Researcher: The target is the transcriptional repressor NrdR from Betaproteobacteria: MHCPFCNGEYTQVSDSRVVAGGTVVRRRRRCSLCGKRFTTHERLSKKFPQIVKRSGVREEYDRKKLESSMMIALRKRSISAIQLDEAIMDIESSLVHTGEREVSSRFVGEQVMRVLFHLDRVAWVRFASVYHNFDNVHDFQDSVAKLGMTDSYFCGE

The starting binder is: SMRAMMRAQLPYYQKIINEEIETIEELENAGDDGDPEKLDAIRRHKTILRNVQSMYRQTAAQLQ

Modeller: All structures and binding outcomes here are computed, not measured.

Researcher: Binder Gln9, in the first helix, rests on target Phe154. Arg44, in the second, hydrogen-bonds to target Ser68 and touches Ile72. Do Gln9→Lys and Arg44→Leu affect predicted binding at all?

Modeller: Yes, they weaken it greatly, leaving no reliable bound structure. Leucine cannot make arginine's hydrogen bond, and lysine brings charge beside an aromatic ring. Either could be responsible.

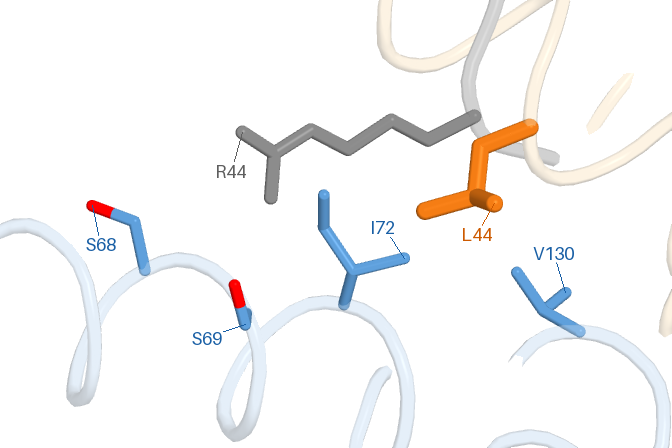
Arg44→Leu near target Ser68, Ser69 and Ile72, with the old side chain gray, the new one orange and target residues blue. Only one of the repeated predictions is pictured each time, with dashes for its possible hydrogen bonds; some don't hold up in repeat predictions, and the text doesn't count them.

Researcher: Rate Ser54→Glu with Met55→Lys. In the second helix, Ser54 grazes target Phe134, while Met55 lies against target Ser129 and Phe140.

Modeller: Harmful, the predictions say. Glu54 finds no stable partner, Lys55 trades target Ser129 for Gln141, and some first-helix contacts disappear. This largely hydrophobic patch may suit methionine better, though the substitutions are not separated.

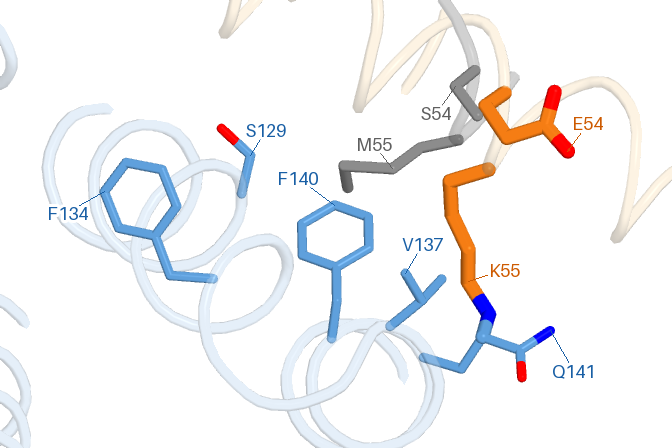
Met55→Lys and Ser54→Glu near target Ser129, Phe134 and Phe140.

Researcher: Thr23, in the first helix, touches the target's loop residue Arg75. Does predicted binding go down after Thr23→Gln?

Modeller: Yes, it goes down. Gln23 hydrogen-bonds to target Arg75 and reaches Lys76, while binder Ala8 loses target Asp151. The local gains don't explain the decline.

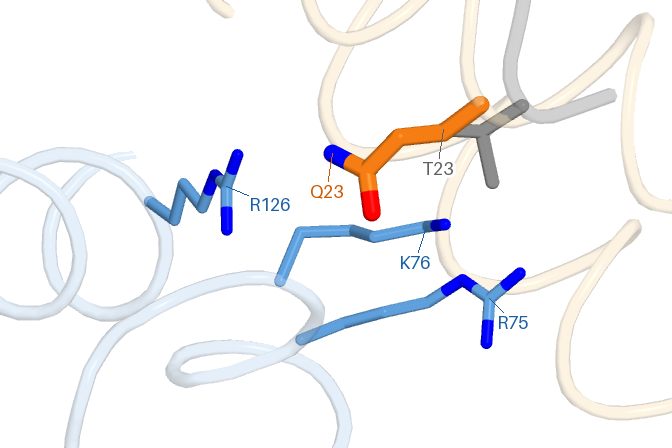
Thr23→Gln beside target Arg75 and Lys76.

Researcher: Also in that helix, Tyr12 contacts target Val122, Val125, Phe154 and Glu157, and Glu20 forms a salt bridge with target Arg126. Is predicted binding preserved with Tyr12→Lys and Glu20→Val?

Modeller: No, it is sharply reduced, and the binder's placement becomes uncertain. A charge among hydrophobic residues could be costly, as could denying target Arg126 a polar partner.

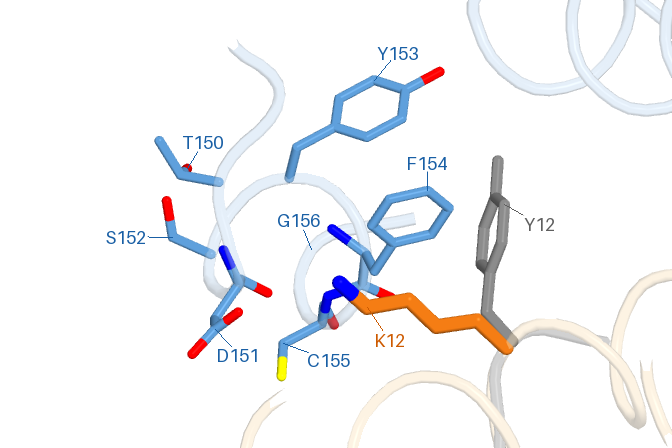
Tyr12→Lys overlaid on the earlier pose, with target Thr150 through Gly156.

Researcher: Ile16, midway along the first helix, sits on target Val125. Is the modelled complex favoured or disfavoured by Ile16→Val?

Modeller: Disfavoured. Val16 touches target Val122 and Val125, but binder Tyr12 loses both as neighbouring contacts rearrange. Isoleucine's extra carbon probably helps this hydrophobic cluster fit together.

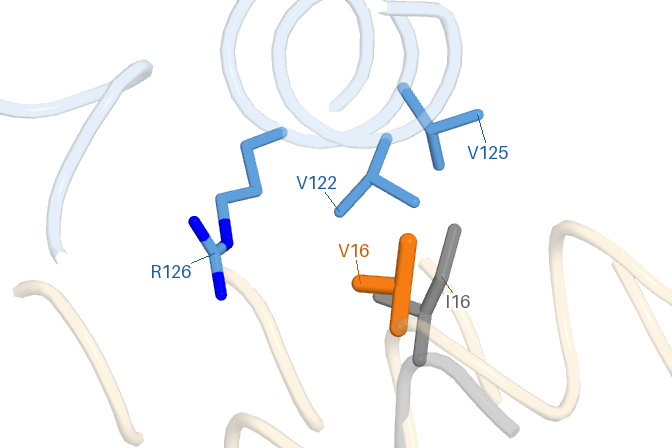
Ile16→Val near target Val122, Val125 and Arg126.

Researcher: His45, in the second helix, lies against target Ile72 and Arg75. Does His45→Met do anything to predicted binding?

Modeller: Yes, it weakens it. Met45 keeps only Arg75, which binder Leu27 no longer reaches, and a new hydrogen bond from Thr23 to target Lys76 doesn't compensate. The flat ring may bridge its two partners better than a flexible chain.

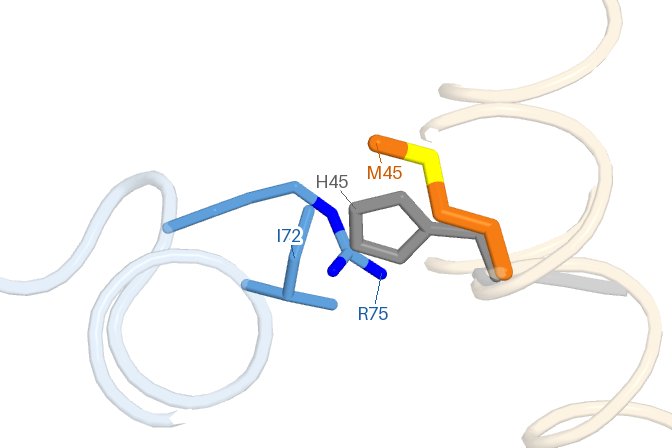
His45→Met beside target Ile72 and Arg75.

Researcher: How do you rate Gln9→Leu with Leu27→Phe, both in the first helix? The original residues touch target Phe154 and Arg75, respectively.

Modeller: Beneficial, as modelled, so this design replaces the starting binder as the current lead. Leu9 contacts both target Phe140 and Phe154, Phe27 stays on Arg75, and Tyr12 gains target Arg121. Leucine plausibly suits the aromatic pair, and phenylalanine offers arginine a broad face, but neither earns individual credit.

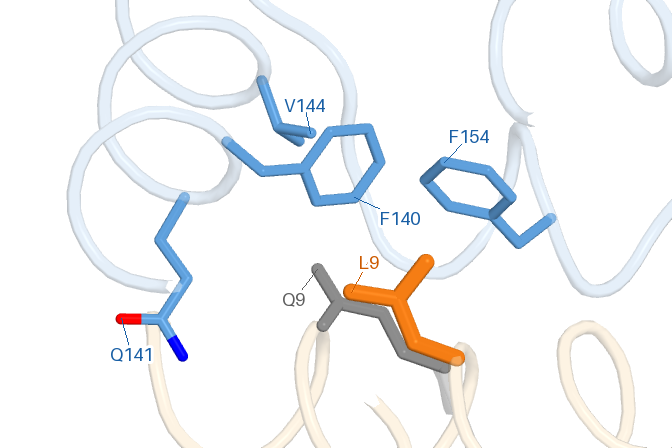
Gln9→Leu near target Phe140, Val144 and Phe154.

Researcher: Near the binder's N-terminus, Ala4 brushes target Asp151. Met55 now touches target Ser129, Val137 and Phe140. Does predicted binding fall with Ala4→Thr and Met55→His?

Modeller: Yes, it falls. Thr4 settles against Asp151, His55 exchanges Ser129 for Phe134, and binder Tyr12 loses target Val125 and a hydrogen bond to the Val122 backbone. Both Met55 replacements have lost contact with Ser129, hinting that methionine fits best, though each came with another substitution.

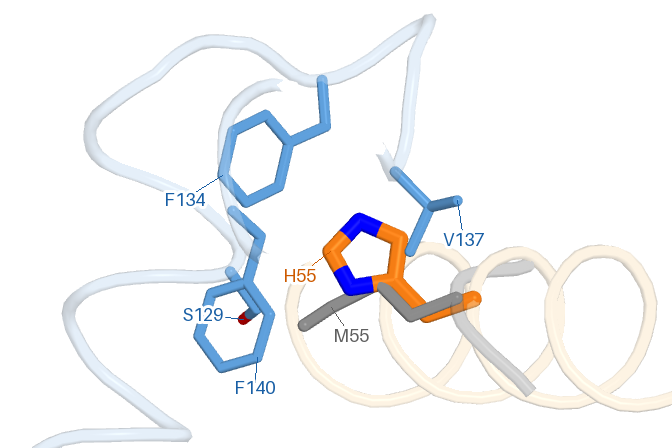
Met55→His among target Ser129, Phe134, Val137 and Phe140.

Researcher: Glu20 pairs with target Arg126, while Arg50, in the second helix, has no lasting target contact. Does modelled binding survive Glu20→Lys with Arg50→Glu?

Modeller: No, it drops steeply, and no dependable complex emerges. Repulsion between Lys20 and target Arg126 is a likely cause, although reversing the charge at position 50 may contribute.

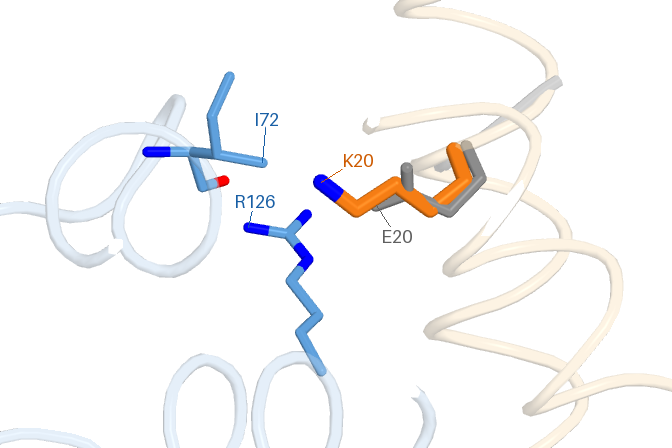
Glu20→Lys overlaid on the earlier pose, with target Ile72 and Arg126.

Researcher: In the second helix, Ile48 leans on target Arg126, and Thr59 only skims target Val137 and Gln141. Do the predictions favour or disfavour Ile48→Tyr with Thr59→Leu?

Modeller: They strongly disfavour the pair. Tyr48 meets target Val130 instead, and Leu59 touches Val137. The binder's N-terminus gains contacts, but Tyr13 loses target Phe140 and Glu26 loses its salt bridge to target Lys76. The bulky tyrosine may push the binder out of position.

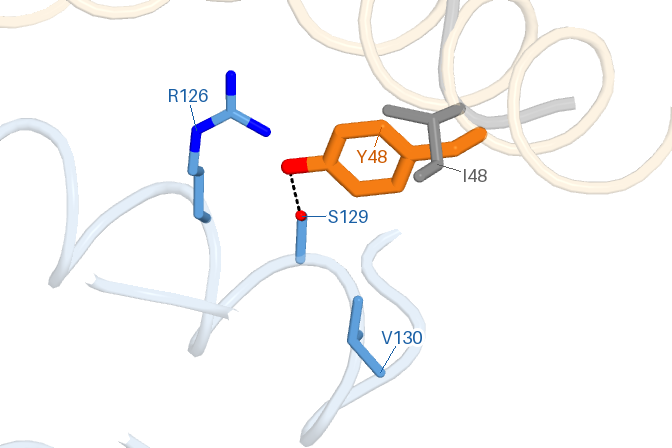
Ile48→Tyr near target Arg126, Ser129 and Val130, with the earlier binder overlaid on the new pose.

Researcher: In the current lead, Tyr12 touches target Arg121, Val125, Phe154 and Glu157 and hydrogen-bonds to the Val122 backbone. Does Tyr12→Leu change predicted binding?

Modeller: Yes, it strengthens it, and this becomes the current lead. Leu12 keeps only Val125, but binder Met5 gains target Phe154 and Ile16 gains Val122. A smaller hydrophobic side chain may let the helix seat better, and tyrosine's hydrogen bond appears dispensable.

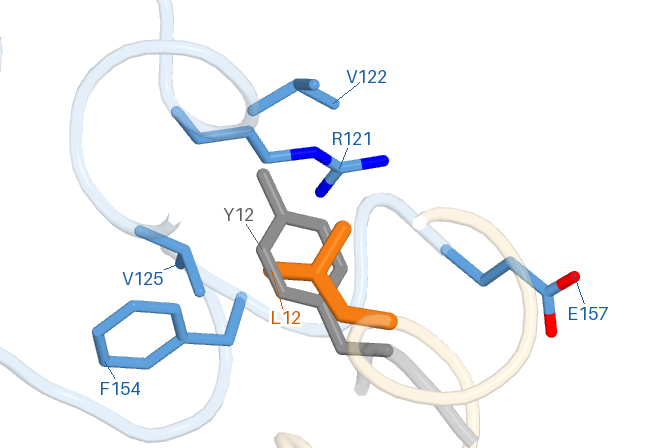
Tyr12→Leu among target Arg121, Val122, Val125 and Phe154.

Researcher: Rate Met6→Lys with Glu20→Gln. Met6, early in the first helix, hardly reaches target Gln141, and Glu20 still has its salt bridge to target Arg126.

Modeller: Beneficial in the predictions, and both join the current lead. Lys6 stays peripheral, while Gln20 hydrogen-bonds to Arg126. Binder Glu19 gains a salt bridge to target Arg77, and Met5 moves from target Phe154 to Gln141. Position 20 seems to need a hydrogen-bond acceptor more than a charge, though either substitution could drive the gain.

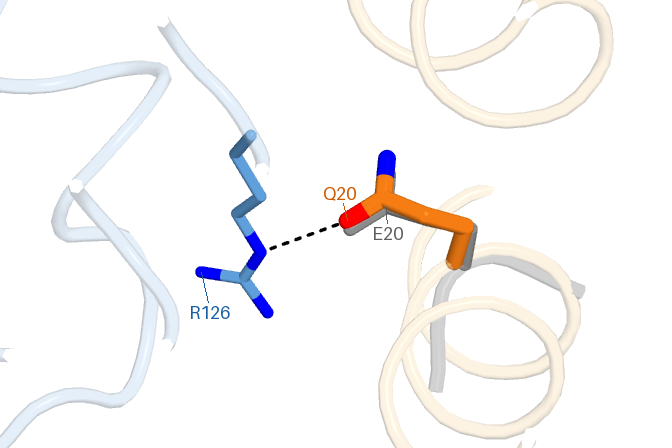
Glu20→Gln beside target Arg126.

Researcher: Leu9 contacts target Phe140 and Phe154, and Gln20 has that bond to Arg126. Does predicted binding decline with Leu9→Phe and Gln20→Gly?

Modeller: Yes, severely, with no trustworthy placement. Phenylalanine may crowd the target's rings, while glycine removes the hydrogen bond and tends to destabilise helices. Their effects cannot be separated.

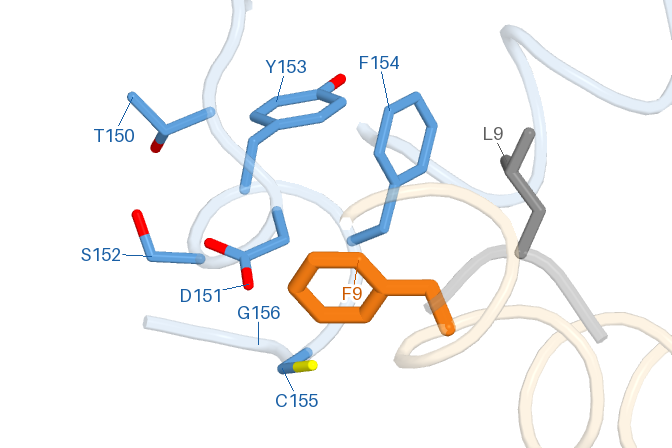
Leu9→Phe overlaid on the earlier pose, with target Thr150 through Gly156.

Researcher: Glu19, in the first helix, forms salt bridges with target Arg77 and Arg126. Is predicted binding preserved in the Glu19→Ala design?

Modeller: No, it is greatly reduced, and the bound arrangement becomes unclear. Alanine can pair with neither arginine, so this lone substitution suggests that the carboxylate is an anchor.

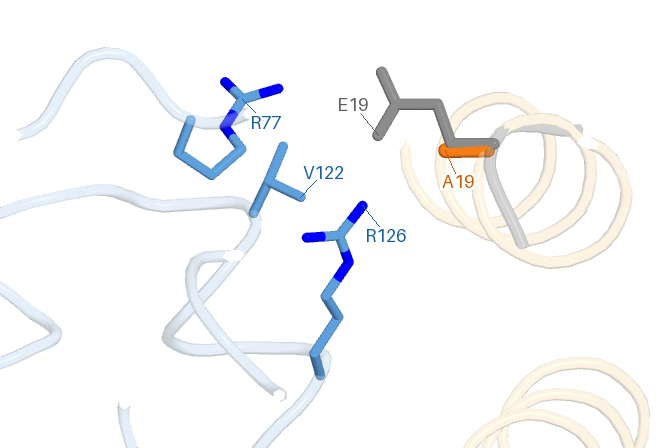
Glu19→Ala overlaid on the earlier pose, with target Arg77, Val122 and Arg126.

Researcher: Ile48 still rests on target Arg126. Is modelled complex formation favoured by Ile48→Asn alone?

Modeller: It is heavily disfavoured, and no convincing complex remains. Short, polar asparagine probably cannot replace isoleucine's hydrophobic contact along the arginine side chain.

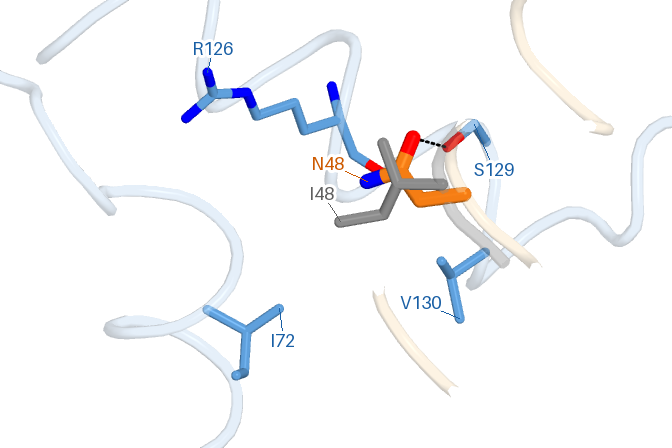
Ile48→Asn near target Ile72, Arg126, Ser129 and Val130.

Researcher: What about Ile48→Pro with Thr59→Gln, replacing that same contact and the faint ones to target Val137 and Gln141? Is there any effect on predicted binding?

Modeller: Yes, it becomes far weaker, again without a reliable pose. Proline likely disrupts the second helix as well as removing isoleucine's contact. The role of Gln59 is unknown.

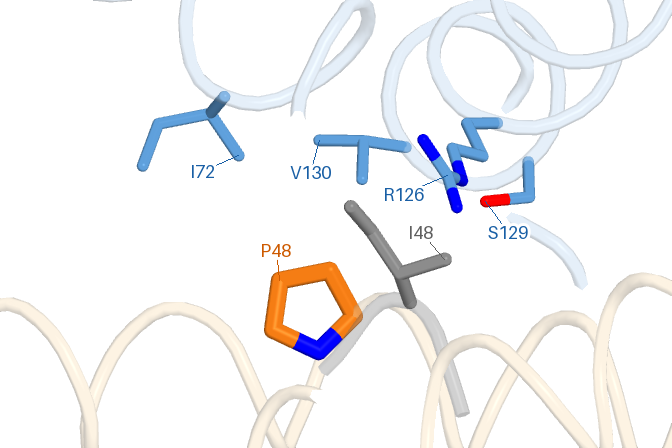
Ile48→Pro overlaid on the earlier pose, with target Ile72, Arg126, Ser129 and Val130.

Researcher: Which design is best overall?

Modeller: The one carrying Met6→Lys, Gln9→Leu, Tyr12→Leu, Glu20→Gln and Leu27→Phe. It has a confidently modelled interface and is predicted to bind far better than the start.

Its sequence is: SMRAMKRALLPLYQKIINEQIETIEEFENAGDDGDPEKLDAIRRHKTILRNVQSMYRQTAAQLQ

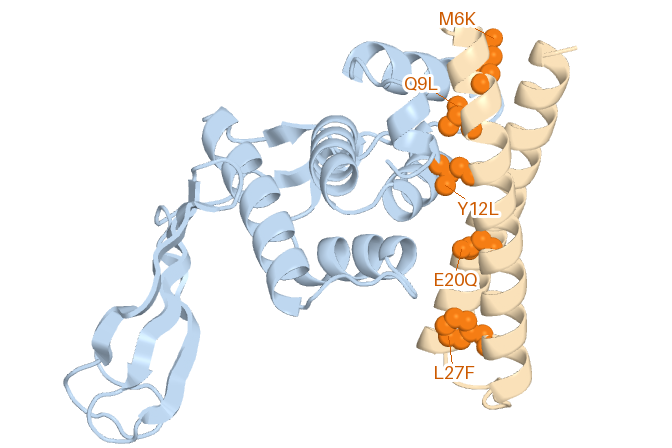
The final complex, with the target pale blue, the binder pale orange and side chains that differ from the start as orange spheres.

Researcher: What does this target want from a binder?

Modeller: The predictions favour medium-sized aliphatic side chains, binder Leu9, Leu12 and Ile16, against the patch formed by target Val122, Val125, Phe140 and Phe154. Met55 covers its edge from the second helix. Around target Arg126, they favour an acid at binder position 19, which also reaches Arg77, a hydrogen-bond acceptor such as glutamine at 20, and isoleucine at 48.

Near target Ile72 and Arg75, they favour keeping binder Thr23 and His45 and, less certainly, Phe27 and Arg44. Binder Glu26 adds salt bridges to target Arg75 and Lys76.

Avoid removing the acid at 19, shortening Ile16, or making position 48 polar, bulky or helix-breaking. Lysine at 9, 12, 20 or 55 is also suspect, although each appeared only alongside another substitution. Judge the whole interface, because a substituted residue can gain contacts while predicted binding falls, or lose them while it improves.